A tyrosine, set beside an aspartate on a surface loop, marked the binding site on the target, a hydrogenase maturation protease from Actinomycetes. A helix, a strand and further loops completed the surface facing the binder, a nanobody.

Target sequence: MNRHGTGRRVVIGVGNDYRRDDGFGPLVVAGLAERQASDRRLAAVDLRVSDGEPTRLIDLWTGADVAVVVDAVLDDGHHSGLRYELVLDALNELPEESAASSHGISLGSTVALARALDRLPRRLVVLAVSGSEFGFGEGLTPPVAAAVTPVIERACELVA

Starting nanobody: QVQLVESGGGMVQPGGSLRLSCAASGFNFEVFPMSWVRRAPGKGPEWVSYISTLGNTTLYADSVKGRFTISRDNAKNTLYLQMNSLKPEDTALYYCARNIGYSPGPNYWGQGTQVTVSS

The two are predicted to dock like this:
Amino acid sequence: MNRHGTGRRVVIGVGNDYRRDDGFGPLVVAGLAERQASDRRLAAVDLRVSDGEPTRLIDLWTGADVAVVVDAVLDDGHHSGLRYELVLDALNELPEESAASSHGISLGSTVALARALDRLPRRLVVLAVSGSEFGFGEGLTPPVAAAVTPVIERACELVA
Amino acid sequence: QVQLVESGGGMVQPGGSLRLSCAASGFNFEVFPMSWVRRAPGKGPEWVSYISTLGNTTLYADSVKGRFTISRDNAKNTLYLQMNSLKPEDTALYYCARNIGYSPGPNYWGQGTQVTVSS
Repeated sequence: MNRHGTGRRVVIGVGNDYRRDDGFGPLVVAGLAERQASDRRLAAVDLRVSDGEPTRLIDLWTGADVAVVVDAVLDDGHHSGLRYELVLDALNELPEESAASSHGISLGSTVALARALDRLPRRLVVLAVSGSEFGFGEGLTPPVAAAVTPVIERACELVA
Repeated sequence: QVQLVESGGGMVQPGGSLRLSCAASGFNFEVFPMSWVRRAPGKGPEWVSYISTLGNTTLYADSVKGRFTISRDNAKNTLYLQMNSLKPEDTALYYCARNIGYSPGPNYWGQGTQVTVSS
């Protein structure tokens, strides 16, 4: 009953399901929820959705042994659908100038706030995809949609 | 098993109100967007309303805007539809539907609850 029985593991999909590629995080979490009954790596994993507001996001990951944050970021104008994985701990910070977040609030700023409050999880991993369409509406662009299954699989590995 | 059980339907006079509930079980309700769909006699399904996972985006068909309000309580795994100023044309079987967020068709829905508006 050591770490496995006492460590909370959470996957947080960040975004808005009605903002095109900004629905990536929520859609990945919905996909994890569909697999949860049949994939032992997901047993007892806490699956959440967030709008990215810093205090709500911090509340979701406080006390977690592993927190995986799934988000969409603005592409560089050239390369949509690229996947990124950032591993953070209590001693590291994301650059505050990271304007890559699609919801306008930098994860770097949120991590900095959590660090200042001593409310980082023991392990924080950000899984991101570069997106190109963030307007009102349903549906992911094809490059972002193609990333859903690989990111689901990676999230399963990270919480195993 | 995914289950969606609608309730709260009934007979009501024009101008009346009803509140529909949908109890969800067998899946993680809070991570899926939800919809209400209705089927009037002799017609195909008509989308009525949509609510995002966090409840921060709601959408309505033009025919019900200003009269109907969709809401959800993720702690109780329950979806609601408050229907005010009911009209005879609102008479239908109302279904609770689970969306995936990119398809107009739901991937699960219940058996429906009958709403009848007549004098």

Residues were numbered sequentially along each chain, not by an antibody scheme. All structures and outcomes came from computation, and none was measured.

Initially, the binder's CDR2 covered target D17 and Y18 and reached V49 to D51, while CDR1 and CDR3 met the target helix spanning L27 to E34. Each step modified the baseline, the best design up to that point.

## Step 1: Position 52

S52->N, in CDR2, increased predicted affinity and entered the baseline. The serine had only grazed target D17, whereas the asparagine rested against it and hydrogen-bonded to both N16 and D17. Its longer amide side chain probably reached polar groups that the hydroxyl could not.

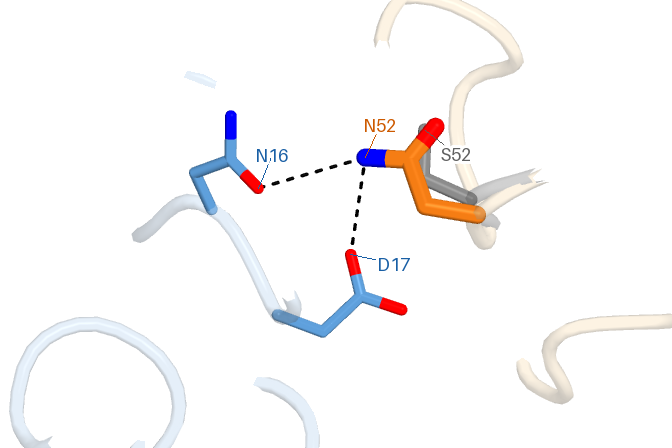
S52->N beside target N16 and D17, with the old side chain gray, the new one orange and target residues blue. Throughout, dashed lines are the polar contacts of just the one model drawn; some don't hold up in repeat predictions, and the text doesn't count them.

## Step 2: Position 98

With R98->S in CDR3, the design was expected to be a weaker binder and was dropped. The arginine had formed a salt bridge with target E34. Short, neutral serine made no lasting contact, suggesting that the charge pair mattered.

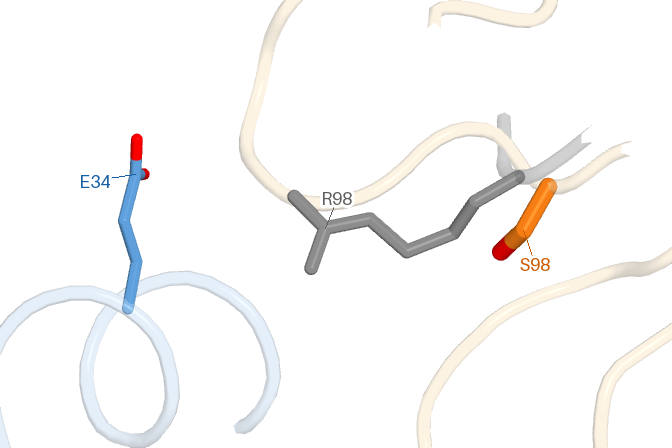
R98->S beside target E34.

## Step 3: Positions 52 and 53

N52->R + T53->H sharply decreased predicted affinity, so the baseline stood. Both original CDR2 residues had hydrogen-bonded to target D17, and binder N52 also to target N16. The variant could not be placed reliably; its larger side chains may have crowded this loop.

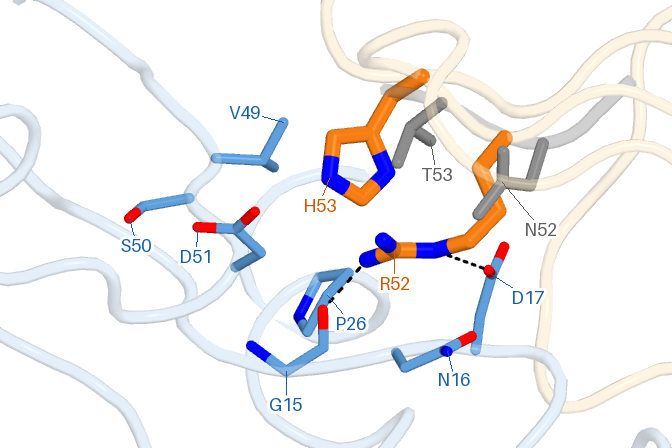
N52->R + T53->H among target residues including N16, D17 and D51.

## Step 4: Positions 32 and 33

F32->K + P33->R, in CDR1, was expected to give a much weaker binder and was discarded. The phenylalanine had lain against target A30, A33 and E34, with the proline just brushing target D17. No dependable binding geometry emerged. Lost aromatic packing was a plausible cause, although the two changes were not separated.

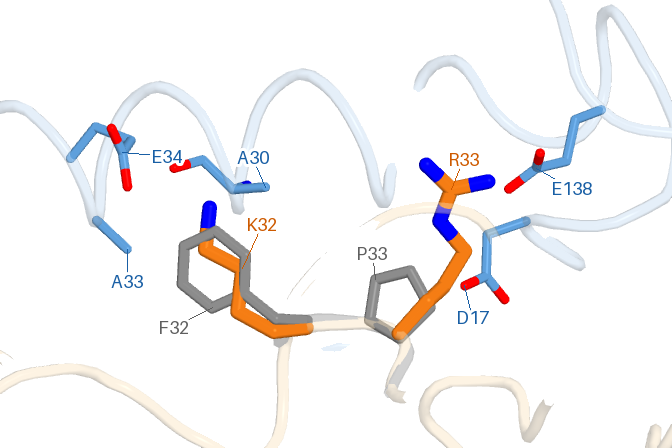
F32->K + P33->R, overlaid on the earlier pose, near target D17, A30, A33, E34 and E138.

## Step 5: Positions 28, 52 and 57

After N28->Y + N52->F + T57->R, predicted affinity fell steeply, and none was kept. In the baseline, binder N28 had hydrogen-bonded to the backbone of target L47, N52 to target N16 and D17, and T57 to target N16 while touching Y18. Bulky replacements may have disrupted these bonds, but the variant's placement was too uncertain to tell.

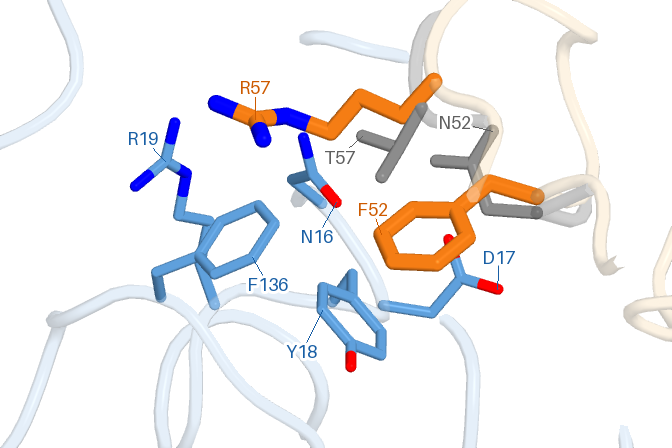
N52->F + T57->R, overlaid on the earlier pose, near target N16 to R19 and F136.

## Step 6: Position 33

P33->K decreased predicted affinity and was not retained. Unlike the proline, the lysine pressed against target D17, hydrogen-bonded to its backbone and formed a salt bridge with target E138. Binder E30 also gained contact with target R48. These gains did not explain the decline, which perhaps reflected the cost of accommodating a long, charged side chain.

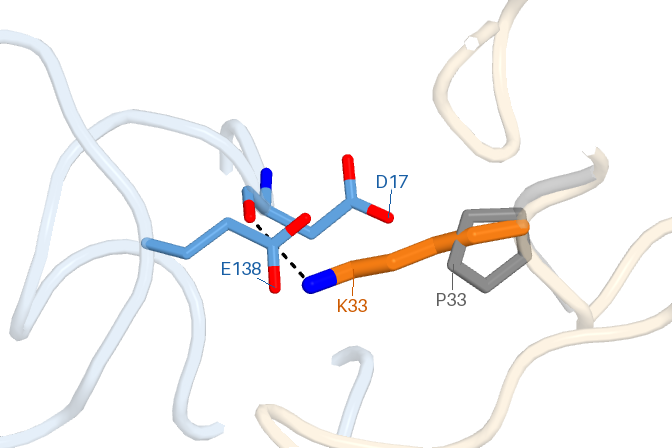
P33->K with target D17 and E138.

## Step 7: Positions 56 and 100

N56->S + I100->F was expected to yield a stronger binder, and both changes joined the baseline. Binder residue 56 only skimmed target N16 in either form. In CDR3, the phenylalanine reached target A30 and E34, where the isoleucine had made no stable contact. Covering the helix with a broad ring was the likelier source of the gain, though neither change was tested alone.

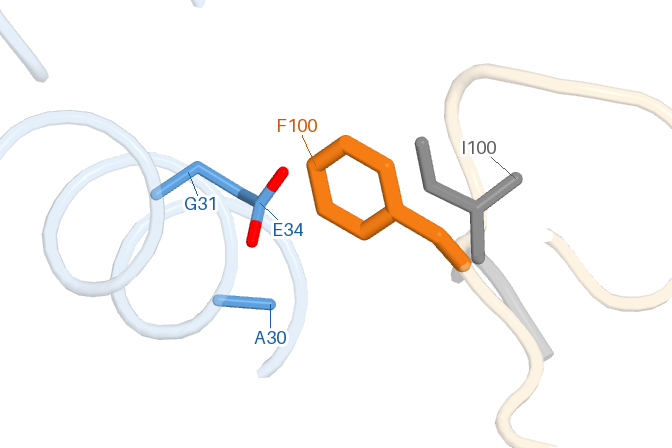
I100->F beside target A30, G31 and E34.

## Step 8: Positions 103 and 104

S103->V + P104->R brought a large decrease in predicted affinity and was rejected. Neither CDR3 position engaged the target consistently before or after, so contacts offered no explanation. Removing a rigid proline may have altered the loop's shape.

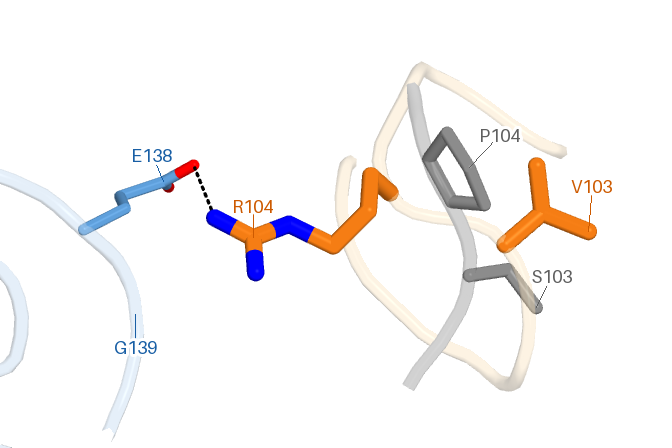
S103->V + P104->R with target E138 and G139.

## Step 9: Positions 103, 104 and 107

The variant S103->V + P104->R + N107->D was expected to bind more weakly than the baseline, which remained in place. Binder residues 103 and 104 stayed unengaged, while the new aspartate lay near target E34, another negative charge. Despite that possible repulsion, the decline was smaller than in step 8.

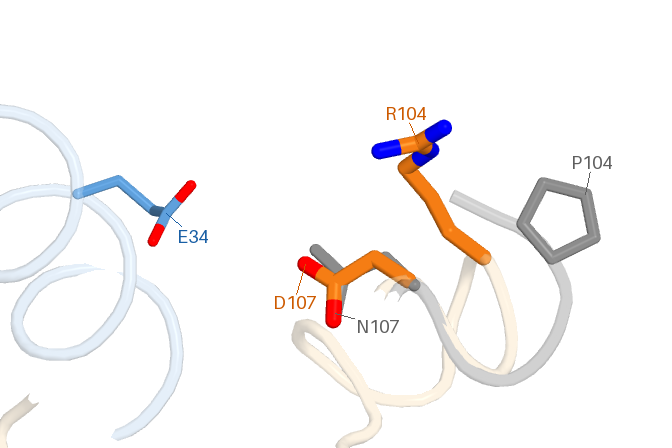
P104->R + N107->D with target E34.

## Step 10: Positions 28, 57 and 100

N28->S + T57->Y + F100->I greatly decreased predicted affinity and was set aside. The tyrosine kept contact with target Y18 and added F136. However, the serine lacked the bond to target L47, the isoleucine gave up target A30 and E34, and binder N52 lost its bond to target N16. Together, these losses apparently outweighed the added aromatic contact.

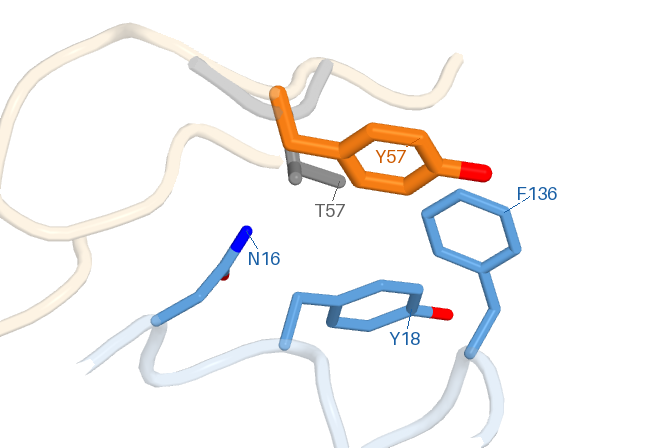
T57->Y with target N16, Y18 and F136.

## Step 11: Position 104

On its own, P104->R was expected to make a weaker binder and was not adopted. Neither residue held a contact with the target, which pointed to an indirect effect, possibly on CDR3 conformation.

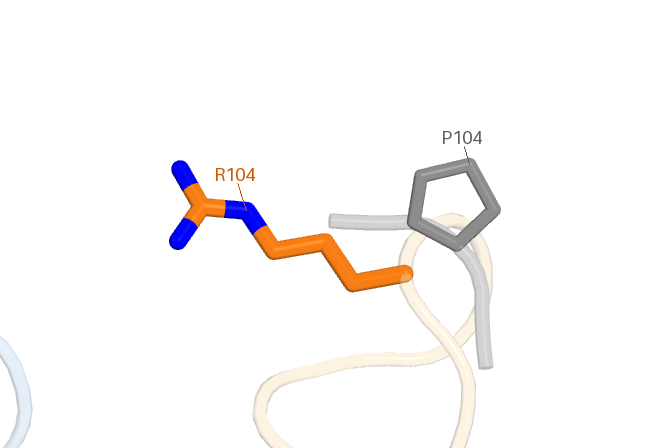
P104->R, with no target residue near enough to draw.

## Step 12: Position 33

P33->A left predicted affinity essentially unchanged, and the baseline kept its proline. Both residues only brushed target D17. Read alongside step 6, this suggested that compactness mattered more here than the proline ring itself.

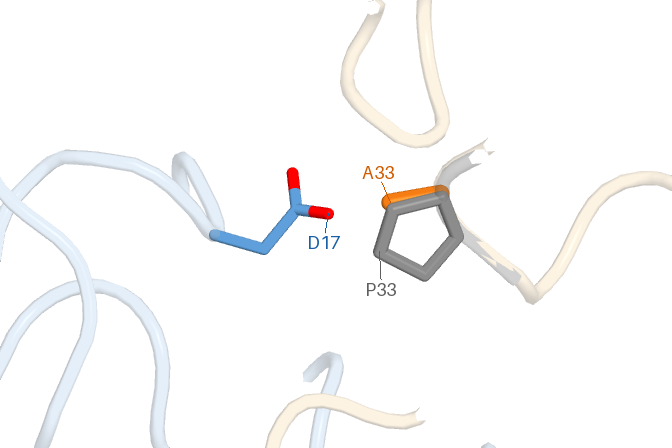
P33->A beside target D17.

## Step 13: Positions 28 and 102

With N28->H + Y102->K, predicted affinity dropped sharply, and the pair was abandoned. The histidine traded the backbone bond to target L47 for contact with A33 and a hydrogen bond to Q36. The lysine lay against target L27, whereas the tyrosine had met V148. Either the lost backbone bond or a charge beside hydrophobic residues could have been responsible.

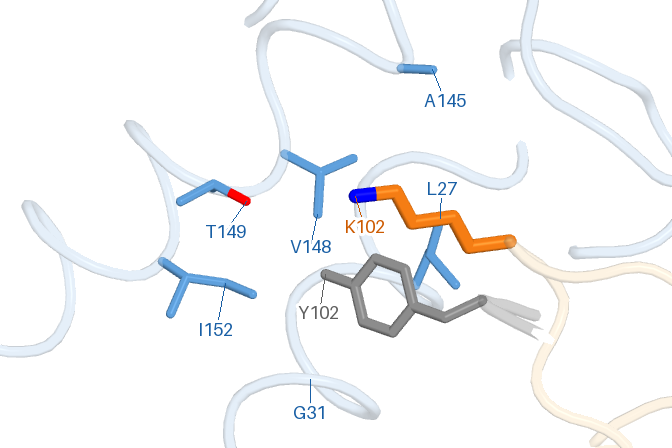
Y102->K among target residues including L27 and V148.

## Step 14: Positions 31, 52 and 101

V31->D + N52->S + G101->A was expected to produce a far weaker binder and went no further. The valine had nestled against target V29 and V49, and the glycine had grazed target L27. The variant had no trustworthy placement, but charge probably suited the valine patch poorly, and the serine reversed the favorable change of step 1.

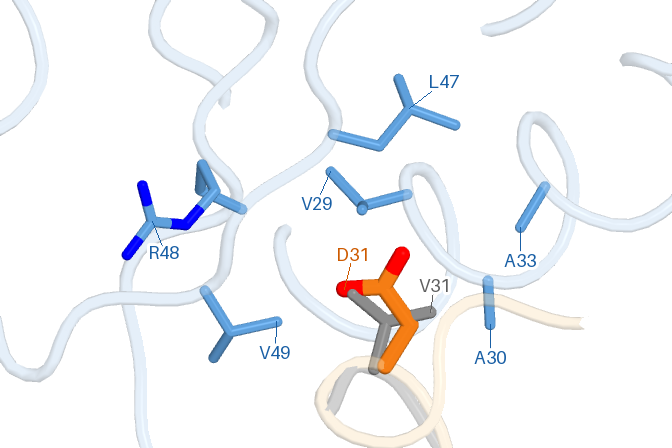
V31->D, overlaid on the earlier pose, among target residues including V29 and V49.

## Step 15: Positions 103 to 105

S103->V + P104->R + G105->D increased predicted affinity, and all three were kept. The valine now lay against target Y18 and E138, with a backbone hydrogen bond to E138, and binder F100 gained contact with target L27. Neither the arginine nor the aspartate engaged the target steadily. Yet only G105->D distinguished this variant from step 8, so in this combination it probably acted indirectly, perhaps by restricting the loop or offsetting the arginine's charge.

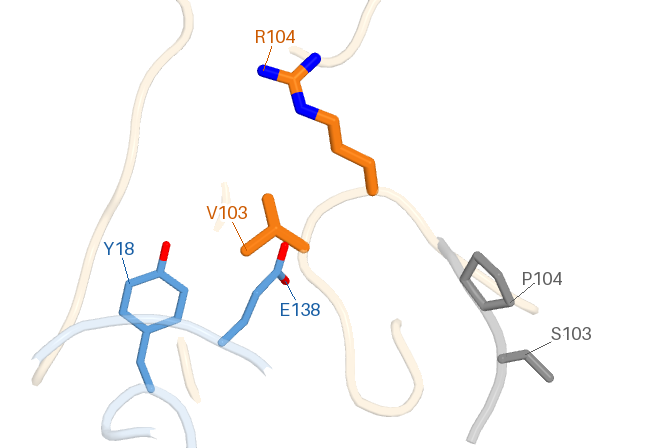
S103->V + P104->R near target Y18 and E138, with the old binder overlaid on the new pose.

## The resulting design

The best design carried S52->N + N56->S + I100->F + S103->V + P104->R + G105->D. It was expected to be a much stronger binder than the starting nanobody, although confidence in its modelled interface was moderate.

Final nanobody: QVQLVESGGGMVQPGGSLRLSCAASGFNFEVFPMSWVRRAPGKGPEWVSYINTLGSTTLYADSVKGRFTISRDNAKNTLYLQMNSLKPEDTALYYCARNFGYVRDPNYWGQGTQVTVSS

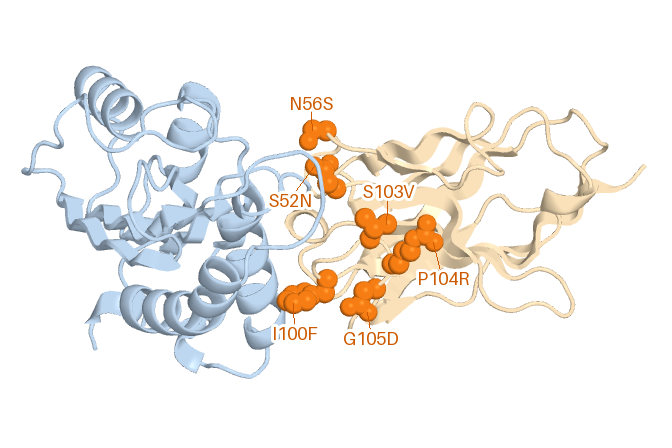
The final complex, with the target pale blue, the binder pale orange and side chains differing from the start as orange spheres.

At the target's N16 to Y18 loop, the predictions favored compact hydrogen-bonding residues, binder N52 and T53, with binder Y50, T57 and L59 around the tyrosine. Along the helix and strand, they favored hydrophobic binder V31 and L54 and aromatic F32 and F100. Polar links completed the interface: binder R98 to target E34, binder E30 to target R48, and binder N28 to the backbone of target L47. Binder Y102 and V103 covered target E138, although V103 and R104 were favored only together with D105.

The predictions disfavored losing binder R98 or placing a long, basic side chain at position 33. On the less direct evidence of combined changes, they also argued against replacing N28, adding bulk at 52 and 53, or introducing charge at 31, 32 and 102.